# A nanobody against an exposed loop of a DUF4183 protein

The site on this DUF4183 domain-containing protein from Bacillales posed a problem of mixed chemistry: a binder had to cover nonpolar side chains on a loop and a neighbouring strand while accommodating polar backbone groups and nearby charges. Every structure here was predicted, and every binding outcome was inferred from those models rather than measured.

Target sequence: MINTPKRLYVNLPGTTITTAYTVPALTTTIVKNIHIANNTSVVSTVTIHLVPFGQTAANSNKIIASYPVKPNDSISVDLSSVLHSGDTIQVSQGTASAISVYISGVECV

Starting nanobody: QLQLVESGGGLVQAGGSMRLSCAASRNIGNFRTGWHRQAPGKQRELVAKIRDGETTYADSVKGRFTISRDNTKNTVYLQMNSLKVEDTAVYYCAAANRYSYYGYWGQGTQVTVSS

Modelled complex:
């Protein structure tokens, strides 16, 4: 068994929900931290889902629900969320090009 | 560029045995290989995986299932003993290496365990 720390996602999410990360075949991923920064002078929101394989993004798998991030500020969320092969992390933000998201975890192969 | 074809599934009574095979279209020596399964209405789960002789099993199948691999035949096997109704699922073969990060998947084979 090999446990590899990984950057799972680093980007500016779109304004529609999109896939940030898909757990690879034969892999279990533990999501450890989500760091979120607002790069603008206006409030913007962030939404994050942990979506089991075969499902779509919905309220039942939403873990951050349109959370307002203050201008020029950041938040950090520590987790130990388990994802299995085919599960996804899906993300969106309320304002185009405002929020950057950095997701860290461990891939156990 | 790697094709995986499962075979060996079907109907079996509880307590019975079955062997699944996964034929790969080319050499799999540098691949992690294994089996996932998905029961109706359930999430897909890892069943077993093998790389360089090292094996890992889901807790629900330990002691009952055995994964093996024959690199000369490019084939991965899943021997399933003491089958339970709960083992009913579509079983998928999967393979991955550093060049195929998200992996290759077979089309699946149905295993149905009747009481």
């Amino acid at each position: 068994m090999i446990n590899t720390p990984k950057r799972l996602y680093v980007n500016l999410p779109g304004t529609t929900i999109t896939t940030a990360y898909t757990v690879p075949a034969l892999t279990t991923t533990i999501v450890k931290n989500i760091h979120i920064a607002n790069n603008t002078s206006v409030v913007s929101t962030v939404t994050i889902h942990l979506v089991p394989f075969g499902q779509t993004a919905a309220n039942s798998n939403k873990i951050i629900a349109s959370y307002p991030v203050k201008p020029n500020d950041s938040i950090s969320v520590d987790l130990s969320s388990v994802l299995h092969s085919g599960d996804t992390i899906q993300v969106s933000q309320g304002t185009a090009s405002a929020i950057s998201v950095y997701i860290s975890g461990v891939e156990c192969v | 560029q790697l094709q995986l074809v499962e075979s060996g599934g079907g109907l079996v009574q509880a307590g019975g045995s079955m062997r699944l095979s996964c034929a790969a279209s080319r050499n799999i020596g540098n691949f992690r290989t294994g089996w996932h399964r998905q029961a109706p209405g359930k999430q897909r789960e890892l069943v077993a995986k093998i790389r360089d002789g090292e094996t890992t099993y889901a807790d629900s199948v330990k002691g009952r299932f055995t994964i093996s691999r024959d690199n000369t035949k490019n084939t991965v096997y899943l021997q399933m003993n003491s089958l339970k109704v709960e083992d009913t699922a579509v079983y998928y073969c999967a393979a991955a290496n550093r060049y195929s990060y998200y992996g290759y998947w077979g089309q699946g084979t149905q295993v149905t365990v009747s009481s």

Numbering ran sequentially along each chain, without an antibody scheme. At the start, binder R32, H36 and K49 hydrogen-bonded to the backbone of target L26, while binder H36, L46, K49 and A94 nestled against that leucine. Binder Y101 met target P24 and E107, and binder Y102 made a backbone hydrogen bond with target A25. Each design was made from the best one so far, called the parent.

## CDR3 and the target's C-terminal strand

In the A96L variant, predicted recognition of the target was poorer. The CDR3 alanine had only grazed target L26, and with leucine the nanobody could not be placed reliably. The larger side chain may have lacked room among these neighbours. The starting sequence remained the parent.

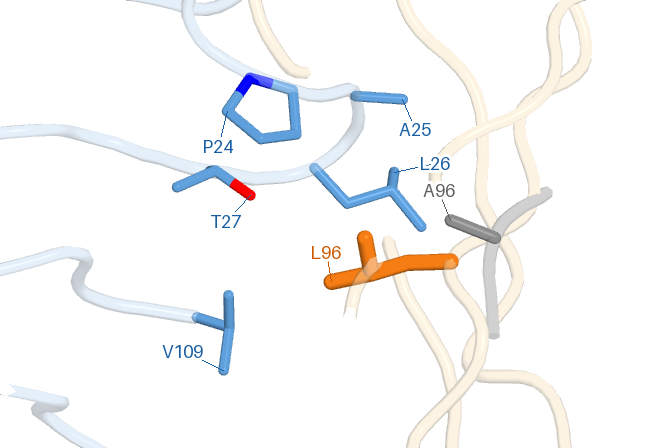
A96L near target A25, L26 and V109, with the old side chain gray, the new one orange and target residues blue. Here and below, any dashes link polar atoms that lie close in one sampled model; the discussion ignores those that don't recur across predictions.

R32Q/A96L/Y101M — predicted call: better. In CDR1, Q32 rested against target L26, giving up arginine's backbone hydrogen bond and its contact with target V109. Binder L96 and M101 now covered that valine, and M101 still touched target E107 without tyrosine's hydrogen bond. Binder Y102 lost its bond to target A25, and binder L46 left target L26. A nonpolar patch around the valine may have outweighed these losses, with the accompanying replacements making room for leucine. All three entered the new parent.

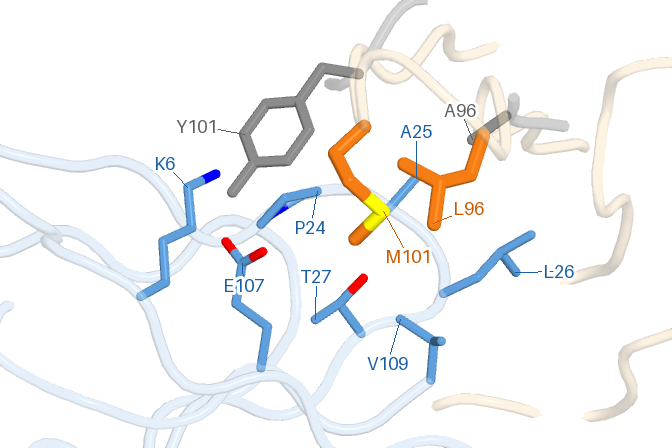
Y101M and A96L beside target P24, L26, E107 and V109.

Introducing F31Y/M101Y brought a decline in predicted binding. CDR1 position 31 had no lasting target contact with either ring. The restored Y101 merely brushed target T4 and P24, where methionine had lain against target E107 and V109. That loss was the likelier cause, though the replacements were not separated.

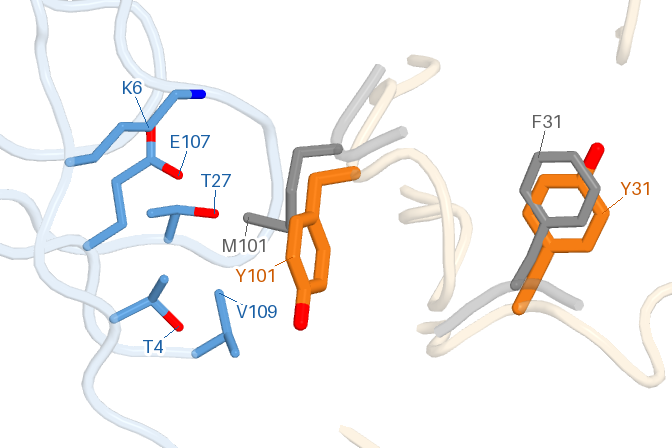
M101Y and F31Y with target T4, K6, E107 and V109.

For the N30D variant, the modelled interface bound no differently. Neither the amide nor the acid at this CDR1 position engaged the target, so the added charge probably stayed in solvent. The parent kept N30.

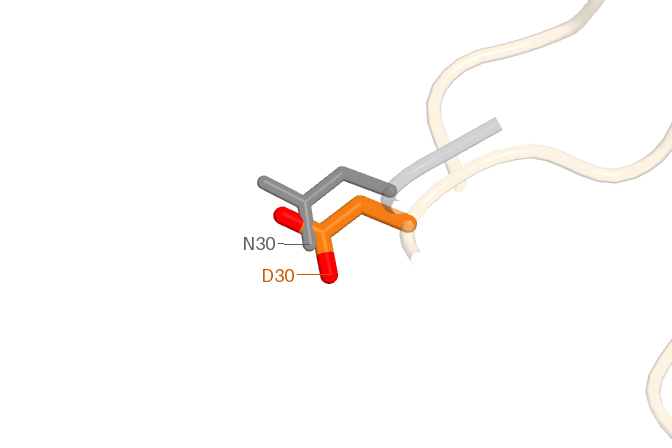
N30D, with no target residue close enough to be drawn.

## Around target L26 and V109

In the G34V/M101K variant, predicted recognition was far poorer, and no dependable complex emerged. G34 in CDR1 had lain just within reach of target L26, while binder M101 had covered target E107 and V109. Valine could have crowded the leucine, and lysine could have brought charge against nonpolar surface.

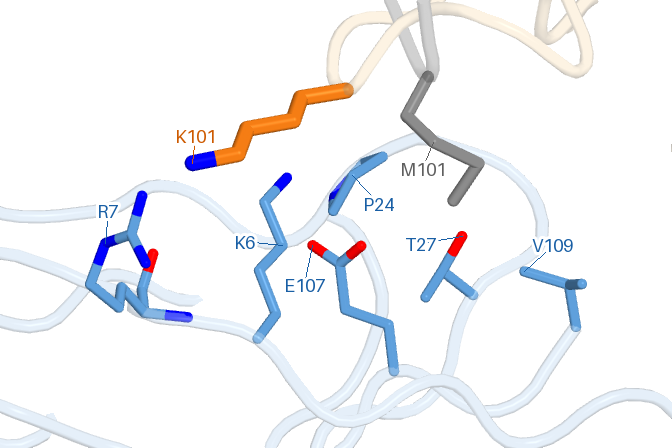
M101K, laid onto the parent's pose, near target K6, P24, E107 and V109.

A94Q/L96W/Y104T — predicted call: far worse. In the parent's CDR3, A94 had sat against target L26, L96 against target V109, and Y104 at the edge of target A25. The variant had no trustworthy placement. Enlarging two contact residues, one with a polar amide, plausibly spoiled the fit, but no single replacement could be blamed.

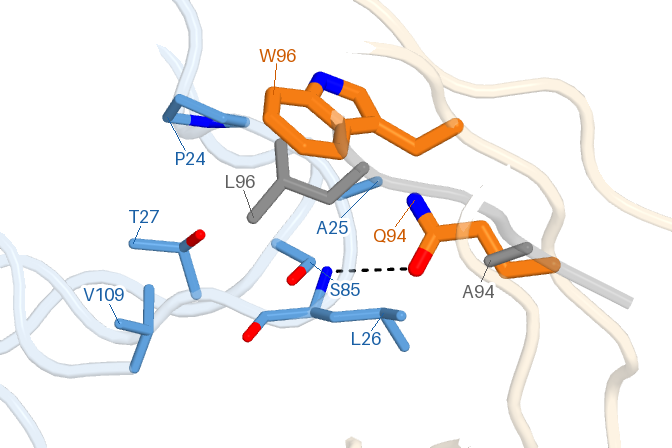
L96W and A94Q among target A25, L26, S85 and V109.

Introducing G29D/Q32F/M101Y gave a decline in expected binding. D29 in CDR1, like the glycine, stayed off the target. Binder F32 met target I2 and V109 instead of L26, and binder Y101 kept target V109 but lost E107. Binder R51 gained contact with target M1 and a hydrogen bond to the target V109 backbone. These additions at the chain ends apparently did not repay what was lost.

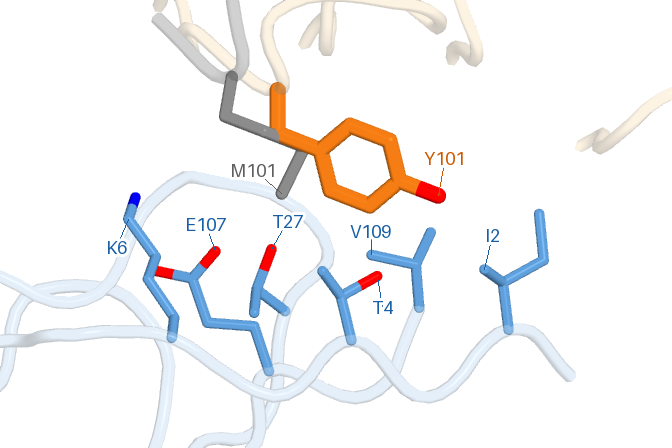
M101Y near target I2, K6, E107 and V109.

For the Q32H/R51Q variant, the interface was predicted to bind far worse. Binder Q32 had leaned on target L26, and R51 in CDR2 had skimmed target I2 and V109. The pair introduced a rigid ring and removed a positive charge, but without a reliable complex the contacts could not show which mattered.

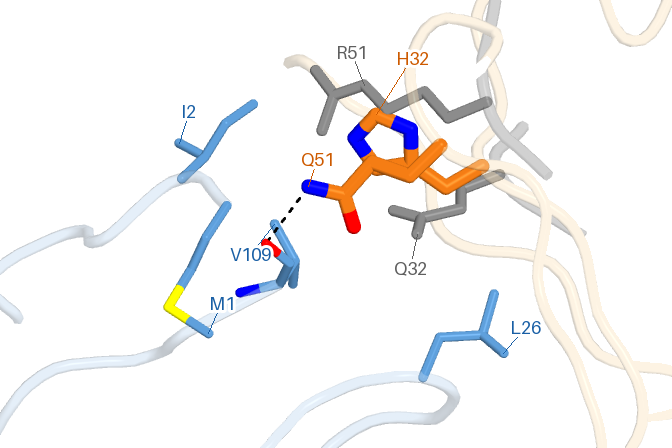
R51Q and Q32H with target M1, I2, L26 and V109.

## The target's A25–L26 backbone and its surroundings

In the N97D/G103S variant, predicted recognition was better. CDR3 position 97 stayed out of contact. Where binder G103 had hardly reached target A25, serine fitted against it and hydrogen-bonded to its backbone. Binder Q32, L46 and M101 also gained contacts with target V109, L26 and P24, respectively. A small hydroxyl side chain suits an exposed backbone, making S103 the likelier contributor, although it was never tested alone. Both replacements were carried forward.

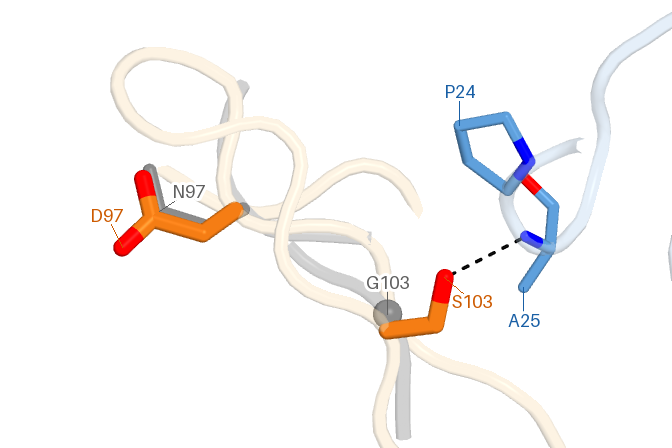
G103S and N97D with target P24 and A25.

G29D/S100T/M101K — predicted call: worse. Binder positions 29 and 100 made no lasting contact before or after. Binder M101 had bridged target P24 and V109, whereas lysine only grazed the proline. A charged tip presumably suited this nonpolar patch less well, even with target E107 nearby.

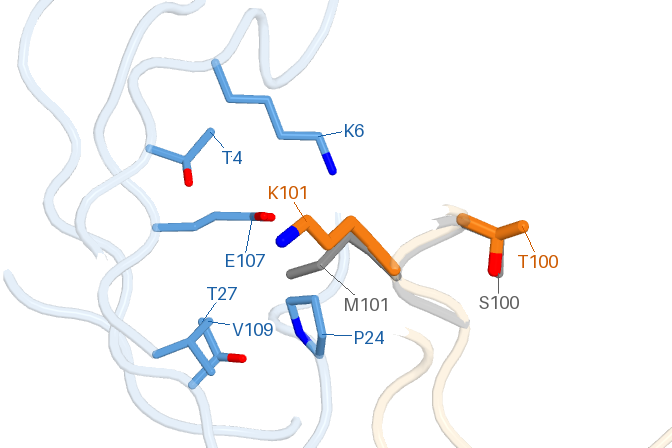
M101K and S100T near target K6, P24, E107 and V109.

Introducing G34L alone produced a steep decline in predicted binding. The glycine's faint contact with target L26 gave way to a complex that could not be modelled with confidence. This suggested that the absence of a side chain left space the target's leucine needed.

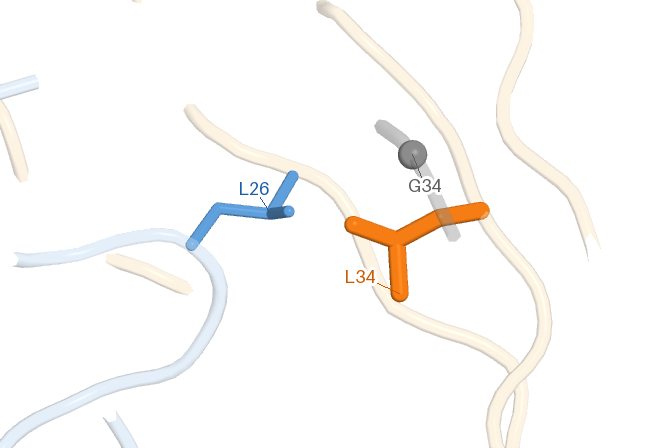
G34L beside target L26.

For the T56N variant, the computed interface bound about as well as before. Neither polar side chain at this CDR2 position held the target. Binder W105 gained target S85, while binder Q32 and L96 slipped off target V109, with no evident net effect. The parent kept T56.

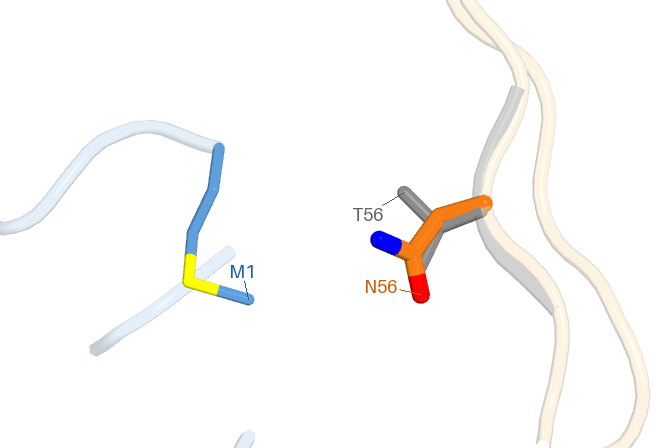
T56N with target M1.

In the G34I variant, predicted recognition was far poorer. Isoleucine replaced the glycine bordering target L26, and again no credible placement was found. The result matched those of the leucine design and the earlier valine-containing pair, supporting the inference that this spot had no room for a branched side chain.

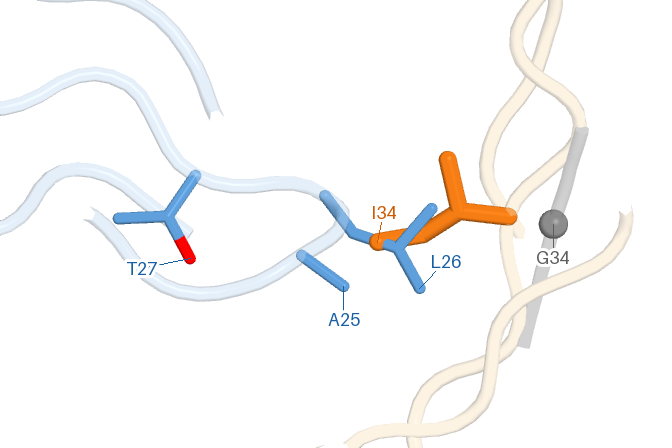
G34I, laid onto the parent's pose, beside target A25, L26 and T27.

A95F/S103F — predicted call: far worse. In CDR3, F95 lost alanine's light contacts with target A25 and L26. Binder F103 lay against target P24 and A25 but could not supply serine's hydrogen bond. Binder Q32 and L96 left target V109, and at target L26 binder L96 came into contact as binder L46 withdrew. The two rings seemed to have shifted the fit at the cost of a polar anchor.

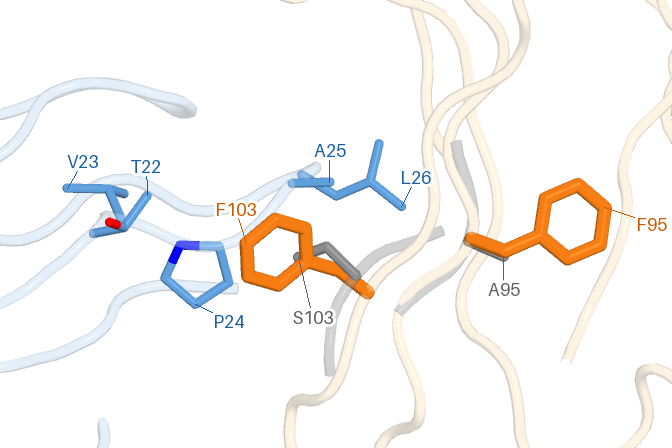
S103F and A95F along target T22, P24, A25 and L26.

## CDR1, CDR2 and the target's chain ends

Introducing T33S gave no appreciable shift in predicted binding. Both CDR1 side chains only brushed target L26, so threonine's extra methyl group appeared to add little. The replacement was not retained.

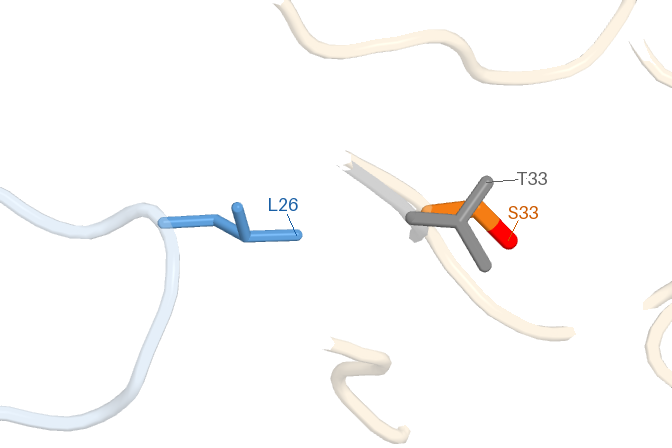
T33S near target L26.

For the E54V variant, the modelled interface bound much as the parent's did. The CDR2 glutamate had made glancing contact with target M1, and valine made none that persisted. The position was probably too peripheral for its charge to matter, and E54 stayed.

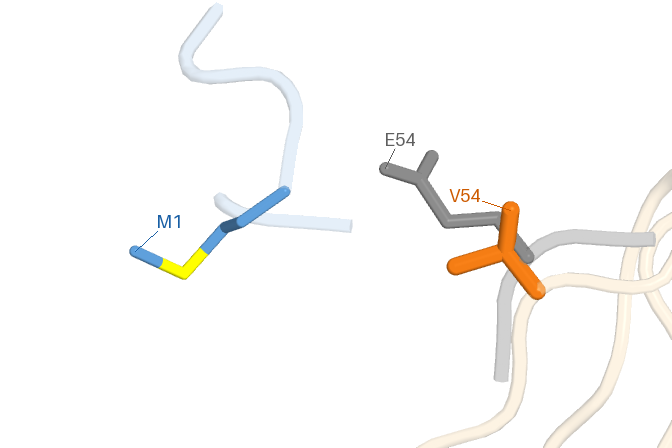
E54V near target M1.

In the R51Y/L96D/S103I variant, predicted recognition was far poorer, with no reliable binding geometry. Binder R51 had skimmed target I2, binder L96 had covered target V109, and binder S103 had bonded to target A25. An acid facing valine and the loss of the hydroxyl were both plausible liabilities, inseparable here from the new tyrosine.

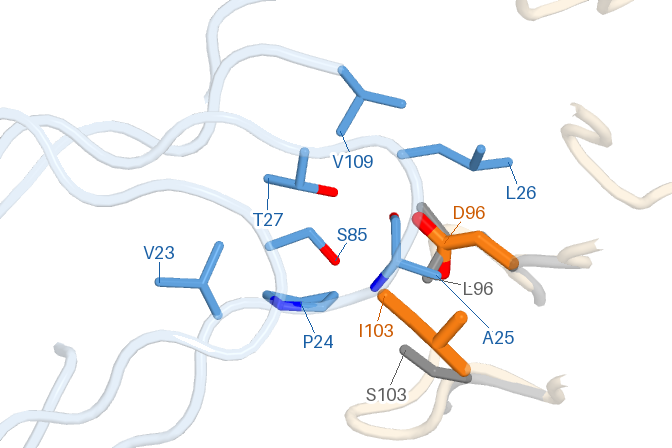
L96D and S103I, laid onto the parent's pose, near target P24, A25, L26 and V109.

Q32V — predicted call: better. Valine touched target L26 and V109, just as glutamine had, and binder R51 settled against target I2. A compact hydrocarbon probably suited the gap between two aliphatic side chains better than a flexible amide that would shed water to sit there. This design became the parent.

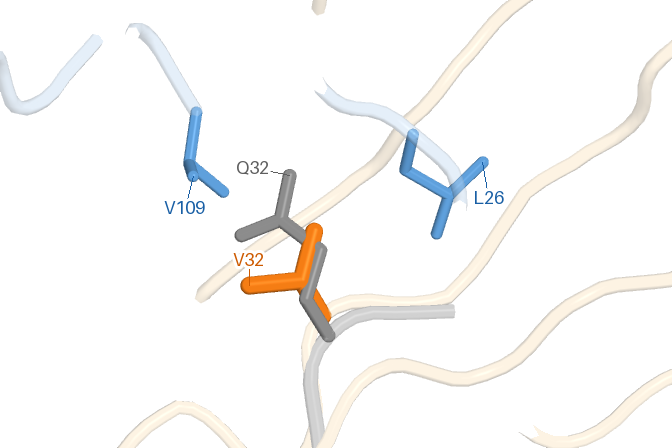
Q32V with target L26 and V109.

Introducing G29I/V32I/M101L led to a decline in predicted binding. Binder position 29 remained out of contact, and I32 kept valine's contacts with target L26 and V109. Binder M101 had rested on target P24, whereas leucine only grazed target K6, P24 and E107. Its shorter, branched chain may have fitted less well, though extra bulk at binder position 32 could also have contributed.

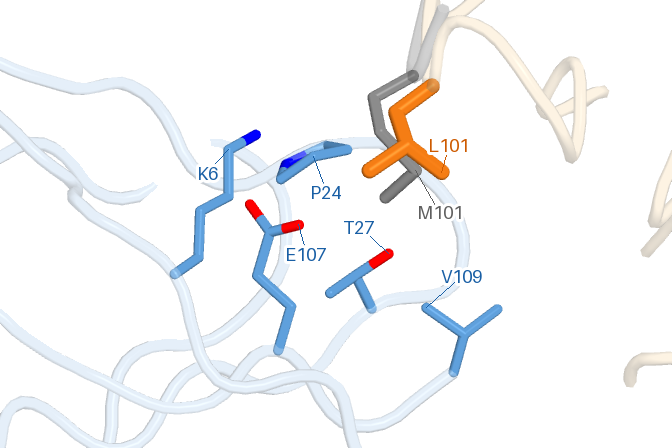
M101L near target K6, P24, E107 and V109.

## The whole interface

The best design overall carried R32V/A96L/N97D/Y101M/G103S relative to the start. It was predicted to bind far better than the starting nanobody, and its interface was modelled with confidence.

Final sequence: QLQLVESGGGLVQAGGSMRLSCAASRNIGNFVTGWHRQAPGKQRELVAKIRDGETTYADSVKGRFTISRDNTKNTVYLQMNSLKVEDTAVYYCAALDRYSMYSYWGQGTQVTVSS

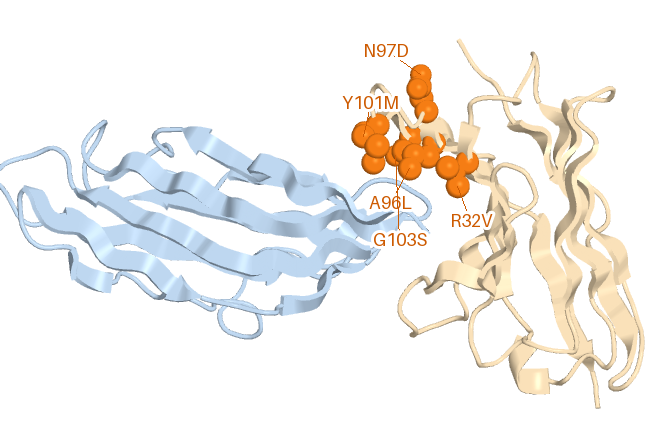
The final complex, with the target pale blue, the binder pale orange and side chains that differ from the start as orange spheres.

The predictions favored a binder that enclosed target L26. Binder V32, H36, L46, K49 and A94 surrounded it, with H36 and K49 also bonding to its backbone. Framework residues R44 and W105 extended the interface to target F53 and A25, although no framework replacement was tested.

Around that core, the models favored a compact nonpolar residue at binder position 32, between target L26 and V109. Leucine at binder position 96 covered target V109, but succeeded only alongside replacements at 32 and 101. Flexible methionine was preferred at binder position 101, against target P24, and a small hydrogen-bonding serine at binder position 103, against target A25.

The clearest thing to avoid was a branched side chain in place of binder G34. Predicted binding also fell in combinations that put tyrosine, lysine or leucine in place of binder M101, tryptophan or aspartate at 96, or a large nonpolar residue at 103. Single replacements at binder positions 30, 33, 54 and 56 made little predicted difference.